Designing a minibinder for cyanophage Pam3 gp18

The target is the cyanophage baseplate Pam3 plug gp18 domain-containing protein.

Target sequence, possibly a single domain: MSYCIVPLTNQPYSEQEFKLTLKNRRNINIKLKLRYNDLCADWTAEVIDNSTGKTLIDTLPLVPGVNLLGQFGYLNIGEAYVTPTTDTELMMPDNTTLGSVFVLVWGDRS

Starting binder sequence: SEMYEALMALLKELRSDALKAKNEKEIEEAFEKYIKKMIKAVKKYAKDEDEFDEAVEAQENRGGGILMYALAKKENN

Folding the sequences together gives this model.
């Protein structure tokens, strides 16, 4: 599949894995390690190539309103967005809304 | 502000249209309709070229997230 809703939980230090087939038929296998910073009330992820075990991105902020992978085009791992599932005024996912009000979507739009 | 309210209404319309769409083509058409309406709204309220460019970029990304969410749900169903 070219698009997925990445199955996140709101638990700190959780690990999630998923696979996608990009538009150029490249398969990616990604592991995400999540961290929540209570002081800043924000989520970050370490992005790992699960096929090699190598870290691709050390700290990826999980914030709405941007292509999370915009500065990482050279990795050819698609696009990713944190997006609300409802019409909400919340600006950021916190430790109760990630995986429910806000989700991570990953795919290749072009 | 009036621009904020107009843009939020357009995102709400996009979400409704994209999630009701029966296939990927209709989802993409909803996004294209959103982009056209969004540019008109930003042009109406933006004070200069810098504000126009910044607002359009931000709203393309917000709409892009909704687009990908709808595509992912359709592909999984």
């Amino acid at each position: 599949m070219s698009y997925c809703i990445v199955p996140l939980t709101n638990q700190p230090y959780s690990e999630q894995e998923f696979k996608l087939t990009l538009k150029n038929r490249r398969n990616i296998n990604i592991k995400l390690k999540l961290r929540y910073n209570d002081l800043c009330a924000d989520w970050t992820a370490e992005v790992i190539d699960n096929s090699t075990g190598k870290t691709l991105i050390d700290t990826l902020p999980l914030v709405p309103g941007v292509n999370l992978l915009g500065q990482f085009g050279y990795l050819n791992i698609g696009e990713a967005y944190v997006t609300p599932t409802t019409d909400t005024e919340l600006m950021m996912p916190d430790n109760t809304t990630l995986g429910s009000v806000f989700v991570l979507v990953w795919g290749d739009r072009s | 502000s009036e621009m904020y309210e107009a843009l939020m209404a357009l995102l709400k319309e996009l979400r409704s249209d994209a999630l009701k769409a029966k296939n990927e083509k209709e989802i993409e058409e909803a996004f294209e309709k959103y982009i056209k309406k969004m540019i008109k709204a930003v042009k109406k309220y933006a004070k200069d070229e810098d504000e126009f460019d910044e607002a359009v970029e931000a709203q393309e990304n917000r709409g892009g997230g909704i687009l990908m969410y709808a595509l992912a749900k359709k592909e999984n169903n």

All structures and binding effects here are computer predictions, not laboratory measurements.

Variant 1. What happens when the starting binder, our first reference, takes p.Arg15Pro in helix 1 and p.Ala72Ser in helix 3? Prediction: the modelled interface deteriorates sharply. In the reference, binder Arg15 forms a salt bridge with target Asp87 and hydrogen bonds to the target backbone at Pro84 and Thr86, while binder Ala72 rests against target Tyr3 and Cys4. The variant cannot be placed reliably. Proline lacks arginine's charge and tends to break helices, but either swap could be responsible.

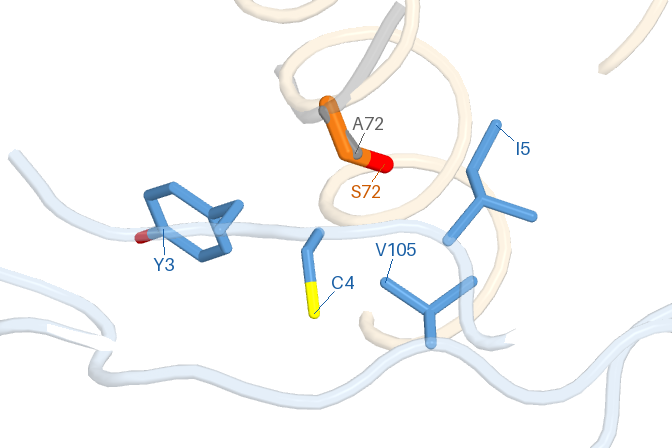
The p.Ala72Ser swap, with the old side chain in gray, the new one in orange, and target Tyr3, Cys4, Ile5 and Val105 in blue. Here and below, any dashes link polar atoms that lie close in one sampled model; the text counts only contacts that most of the models share.

Variant 2. How do p.Arg15Tyr and p.Ala72Leu fare at the same two positions? Prediction: there is a large deterioration in the modelled interface. No dependable binding arrangement emerges, so the new contacts are unknown. Tyrosine cannot reproduce the salt bridge to target Asp87, and leucine needs more room than alanine beside target Tyr3 and Cys4. Both could contribute.

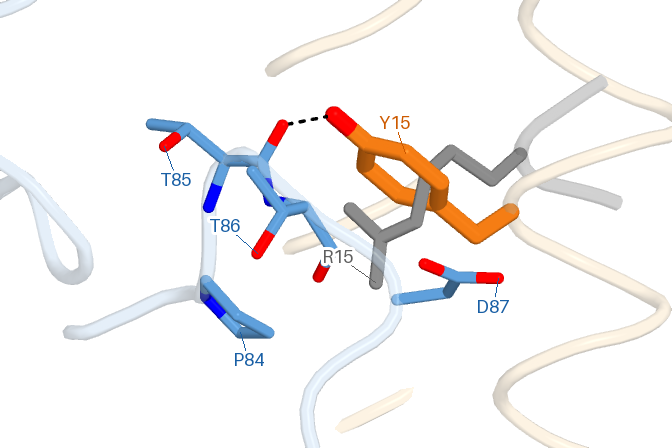
The p.Arg15Tyr swap beside target Pro84, Thr85, Thr86 and Asp87.

Variant 3. What about p.Arg62Leu with p.Leu71Asp, both in helix 3? Prediction: the modelled interface deteriorates severely, leaving the binder's position uncertain. Binder Arg62 originally lies against target Gly65, and binder Leu71 against target Tyr3. A negative charge is probably a poor partner for that aromatic ring, though the two swaps cannot be judged separately.

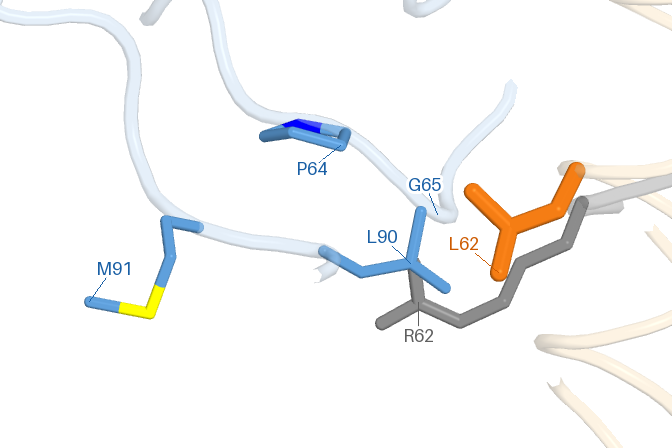
The p.Arg62Leu swap with target Pro64, Gly65, Leu90 and Met91.

Variant 4. What follows from p.Glu5Lys in helix 1 and p.Asn23Ser in a loop? Prediction: the modelled interface is essentially unchanged. Neither position keeps a consistent contact with the target, before or after, which may explain why even a charge reversal is tolerated. The swaps are not kept.

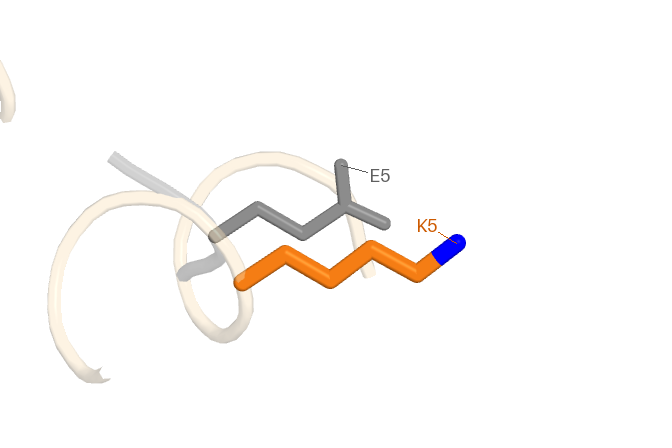
The p.Glu5Lys swap, with no target residue near enough to show.

Variant 5. How does the binder respond to p.Tyr69Leu in helix 3? Prediction: the modelled interface holds about level. Binder Tyr69 covers target Ile5, Thr83, Thr85, Val103 and Val105. Leucine retains Ile5, Thr83 and Val105, suggesting that a smaller hydrophobic side chain is enough for this patch of the target's strands. The starting design remains the reference.

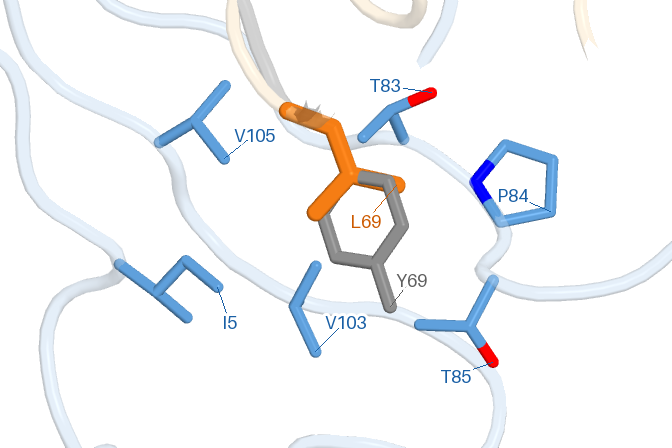
The p.Tyr69Leu swap among target Ile5, Thr83, Thr85, Val103 and Val105.

Variant 6. What if p.Arg15Tyr in helix 1 is paired with p.Arg62Met in helix 3? Prediction: the pair makes the modelled interface deteriorate greatly, with no trustworthy docked structure. The binder gives up both the arginine that pairs with target Asp87 and the one that touches target Gly65. Lost charge pairing is a plausible cause, but neither swap is isolated.

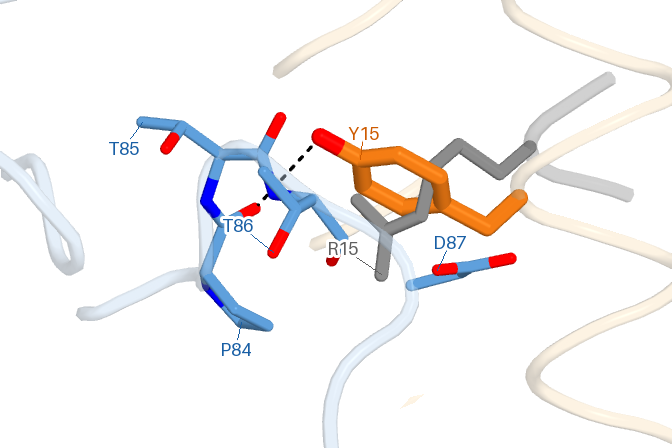
The p.Arg15Tyr swap next to the target stretch from Pro84 to Asp87.

Variant 7. What do p.Asp50Lys and p.Gly64Ile, both in helix 3, do together? Prediction: the modelled interface improves. Binder Gly64 only grazes target Tyr81 and Arg109, whereas isoleucine settles against both. Elsewhere, binder Tyr4 gains contact with target Met91, binder Asn61 with target Tyr81, and binder Lys12 forms a salt bridge with target Glu89. Position 50 has no lasting target contact in either form. Isoleucine's added hydrophobic surface is thus the likelier explanation, although the charge change may also matter. Both swaps enter the new reference.

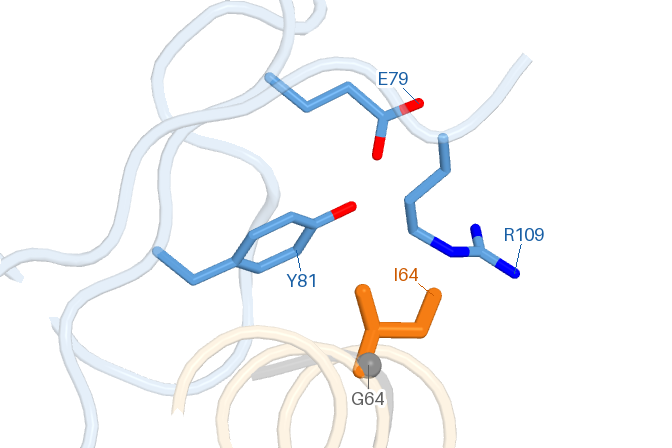
The p.Gly64Ile swap with target Glu79, Tyr81 and Arg109.

Variant 8. Where do p.Gly65Leu and p.Glu75Ser, both in helix 3, take this reference? Prediction: the modelled interface deteriorates steeply, and the complex becomes too uncertain to read. Beforehand, binder Gly65 just brushes target Tyr81, Thr83 and Val105, and binder Glu75 touches target Tyr3 and hydrogen bonds to its backbone. Leucine may not fit where glycine sits, and serine may be too short to keep that bond.

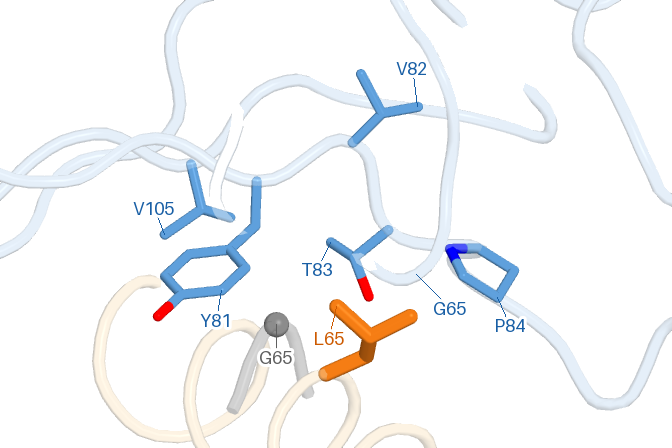
The binder's p.Gly65Leu swap facing target Gly65, Tyr81, Thr83 and Val105.

Variant 9. What does p.Ala72Leu in helix 3 do on its own? Prediction: a large deterioration of the modelled interface follows. Leucine keeps alanine's contacts with target Tyr3, Cys4 and Ile5 and adds target Met1. However, binder Met68 loses target Trp106, and binder Tyr69 loses target Thr83. The extra bulk may prop the helix away from the strands, gaining a local contact at its neighbours' expense.

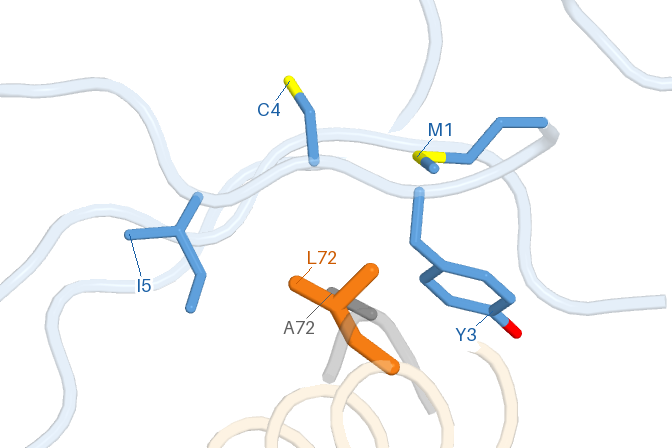
The p.Ala72Leu swap beside target Met1, Tyr3, Cys4 and Ile5.

Variant 10. How does p.Phe31Trp in helix 2 play out? Prediction: the modelled interface deteriorates. Binder Phe31 has a glancing contact with target Arg109 that tryptophan does not sustain, while binder Met8 picks up target Glu89. These small shifts do not clearly explain the result.

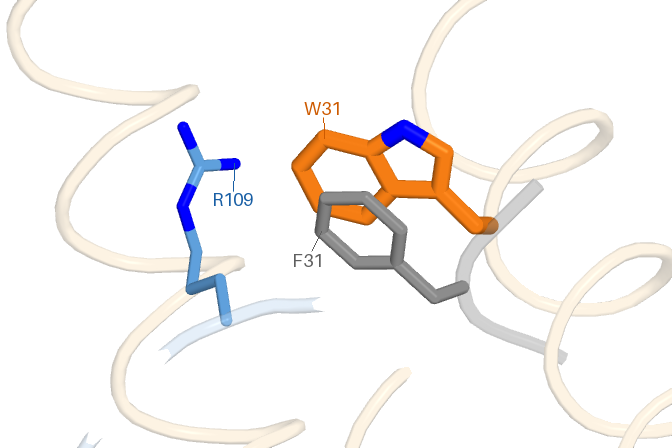
The p.Phe31Trp swap near target Arg109.

Variant 11. What comes of p.Leu71Ser in helix 3? Prediction: with serine here, the modelled interface deteriorates. Both side chains touch target Tyr3, but neighbouring binder Ala72 loses target Cys4, while binder Met8 gains target Glu89. Small, polar serine probably covers the tyrosine ring less well than leucine does.

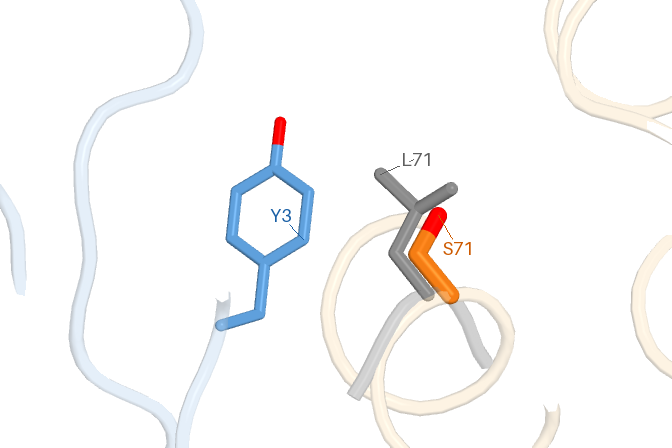
The p.Leu71Ser swap alongside target Tyr3.

Variant 12. What is the effect of p.Gly65Tyr in helix 3? Prediction: the modelled interface deteriorates drastically, and the binder has no reliable placement. This time the swap at binder Gly65 stands alone. Glycine's faint contact with target Tyr81, Thr83 and Val105 probably marks a close approach with no space for a large side chain, a reading that also fits variant 8.

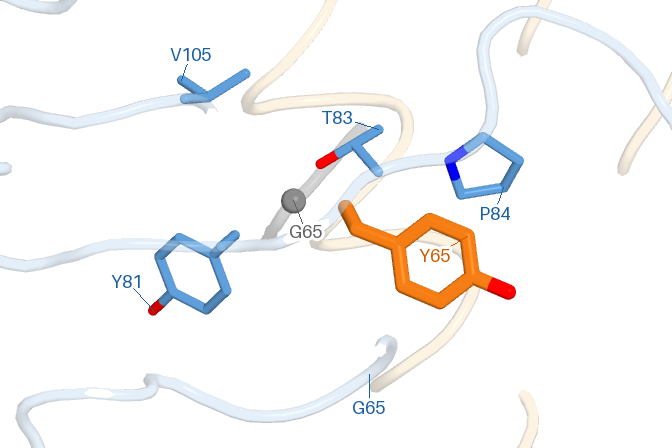
The binder's p.Gly65Tyr swap with target Gly65, Tyr81, Thr83, Pro84 and Val105.

Variant 13. How does p.Tyr4Arg in helix 1 compare with the reference? Prediction: the modelled interface stays much the same. Both side chains hydrogen bond to the backbone of target Glu89. Arginine exchanges tyrosine's contact with target Met91 for a salt bridge to that glutamate, and the two effects may cancel. The swap is not carried forward.

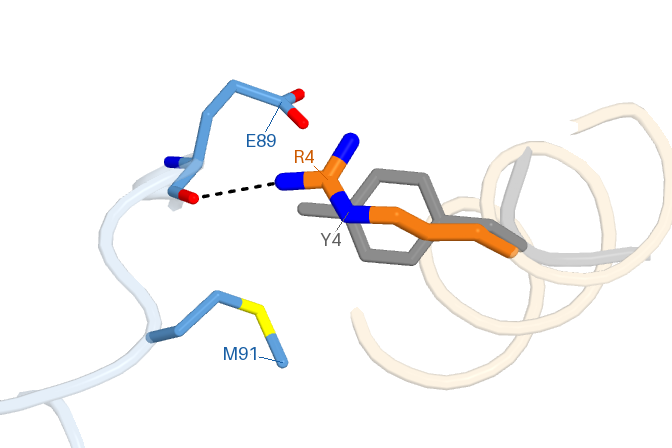
The p.Tyr4Arg swap near target Glu89 and Met91.

Variant 14. What results from p.Arg15Phe in helix 1 plus p.Tyr69Leu in helix 3? Prediction: the modelled interface deteriorates under this combination. Binder Phe15 touches target Thr85 and Thr86 but lacks arginine's salt bridge to target Asp87 and its backbone hydrogen bond, which in this reference goes to target Thr85. Binder Leu69 keeps target Ile5, Thr83 and Val105. Binder Ala72 also loses target Cys4, and binder Met8 gains target Glu89. Given variant 5, suspicion falls on losing the arginine.

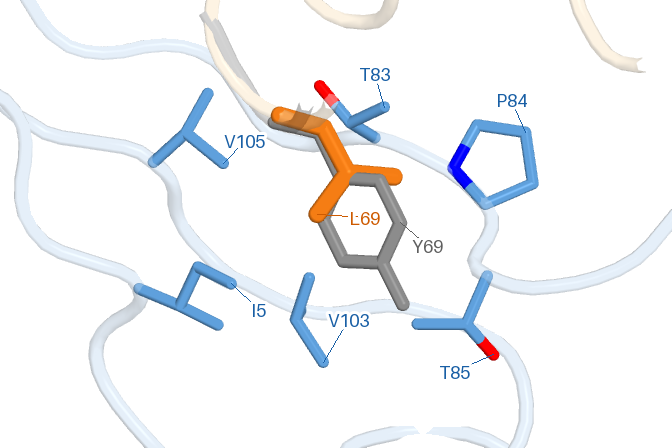
The p.Tyr69Leu swap with target Ile5, Thr83, Thr85, Val103 and Val105.

Variant 15. And what does p.Tyr69Leu alone do to the current reference? Prediction: the modelled interface improves, making this the new reference. Leucine again holds target Ile5, Thr83 and Val105 and releases Thr85 and Val103. Binder Tyr4 loses target Met91, and binder Lys12 loses its salt bridge to target Glu89, so the contacts do not explain the gain. Since the swap is neutral in variant 5, its benefit may depend on the changes from variant 7. The comparison also singles out p.Arg15Phe as the liability in variant 14.

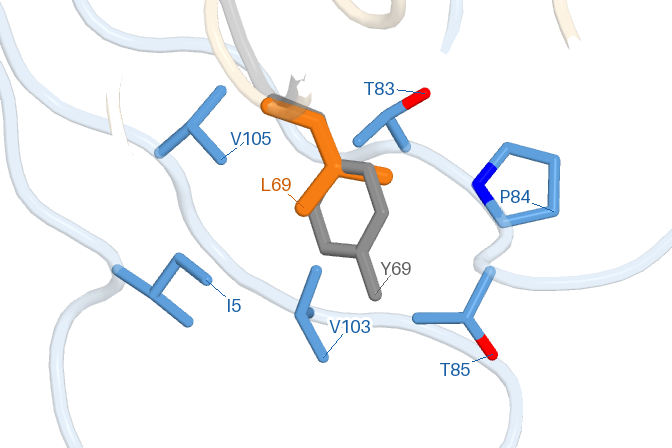
The p.Tyr69Leu swap facing target Ile5, Thr83, Pro84, Thr85, Val103 and Val105.

Variant 16. What happens with p.Glu75Lys, near the end of helix 3? Prediction: the charge reversal makes the modelled interface deteriorate. Binder Glu75 lies against target Met1, Ser2 and Tyr3 and hydrogen bonds to the backbone of the latter two. Lysine maintains none of this, and binder Met68 also loses target Arg109. A likely reason is that glutamate can accept hydrogen bonds from backbone NH groups, which lysine's charged side chain cannot.

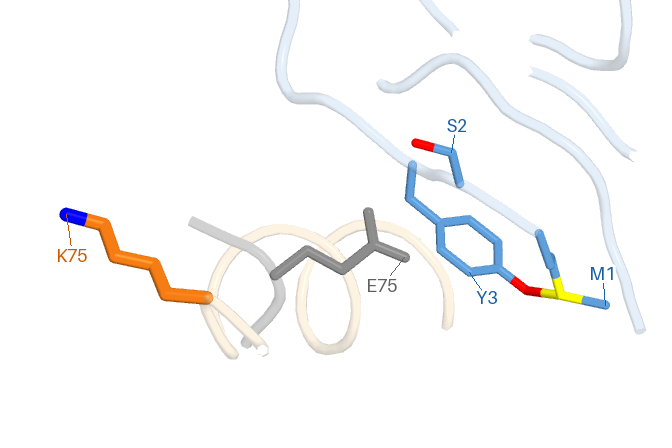
The p.Glu75Lys swap beside target Met1, Ser2 and Tyr3.

The best design overall is variant 15, which carries p.Asp50Lys, p.Gly64Ile and p.Tyr69Leu. Its modelled interface improves on the start and is predicted with confidence.

Final binder sequence: SEMYEALMALLKELRSDALKAKNEKEIEEAFEKYIKKMIKAVKKYAKDEKEFDEAVEAQENRGIGILMLALAKKENN

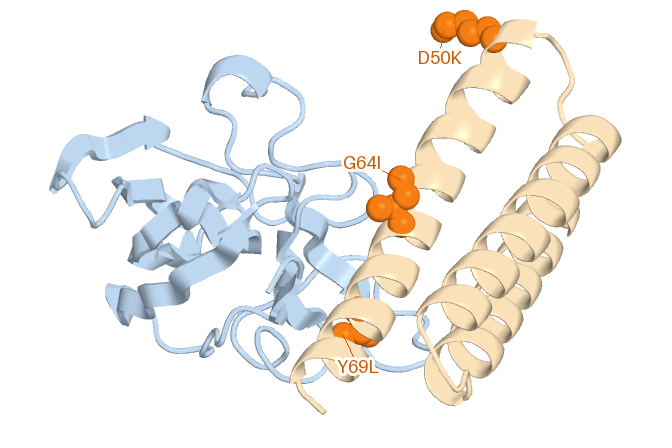
The whole final complex, with the target in pale blue, the binder in pale orange and the side chains that differ from the start as orange spheres.

So what does this target want? The predictions favor a helix that lays hydrophobic side chains across its strands. Binder Met68, never swapped here, spans target Tyr3, Tyr81, Val105, Trp106, Gly107 and Arg109. Around it, the favored binder has isoleucine at 64 against target Tyr81 and Arg109 (tested only together with binder Lys50), leucine at 69 against target Ile5, Thr83 and Val105, and leucine at 71 against target Tyr3. Small residues appear just as important, with glycine preferred at binder position 65 and alanine at 72.

The predictions also favor polar anchors flanking this patch: binder Arg15 for target Asp87 and the nearby backbone, and binder Glu75 for the backbone of target Ser2 and Tyr3. Binder positions 4, 5 and 23 tolerate the swaps tried. The binder changes they argue against are bulk at 65 or 72, an aromatic ring at 15, a small polar side chain at 71, lysine at 75 and tryptophan at 31.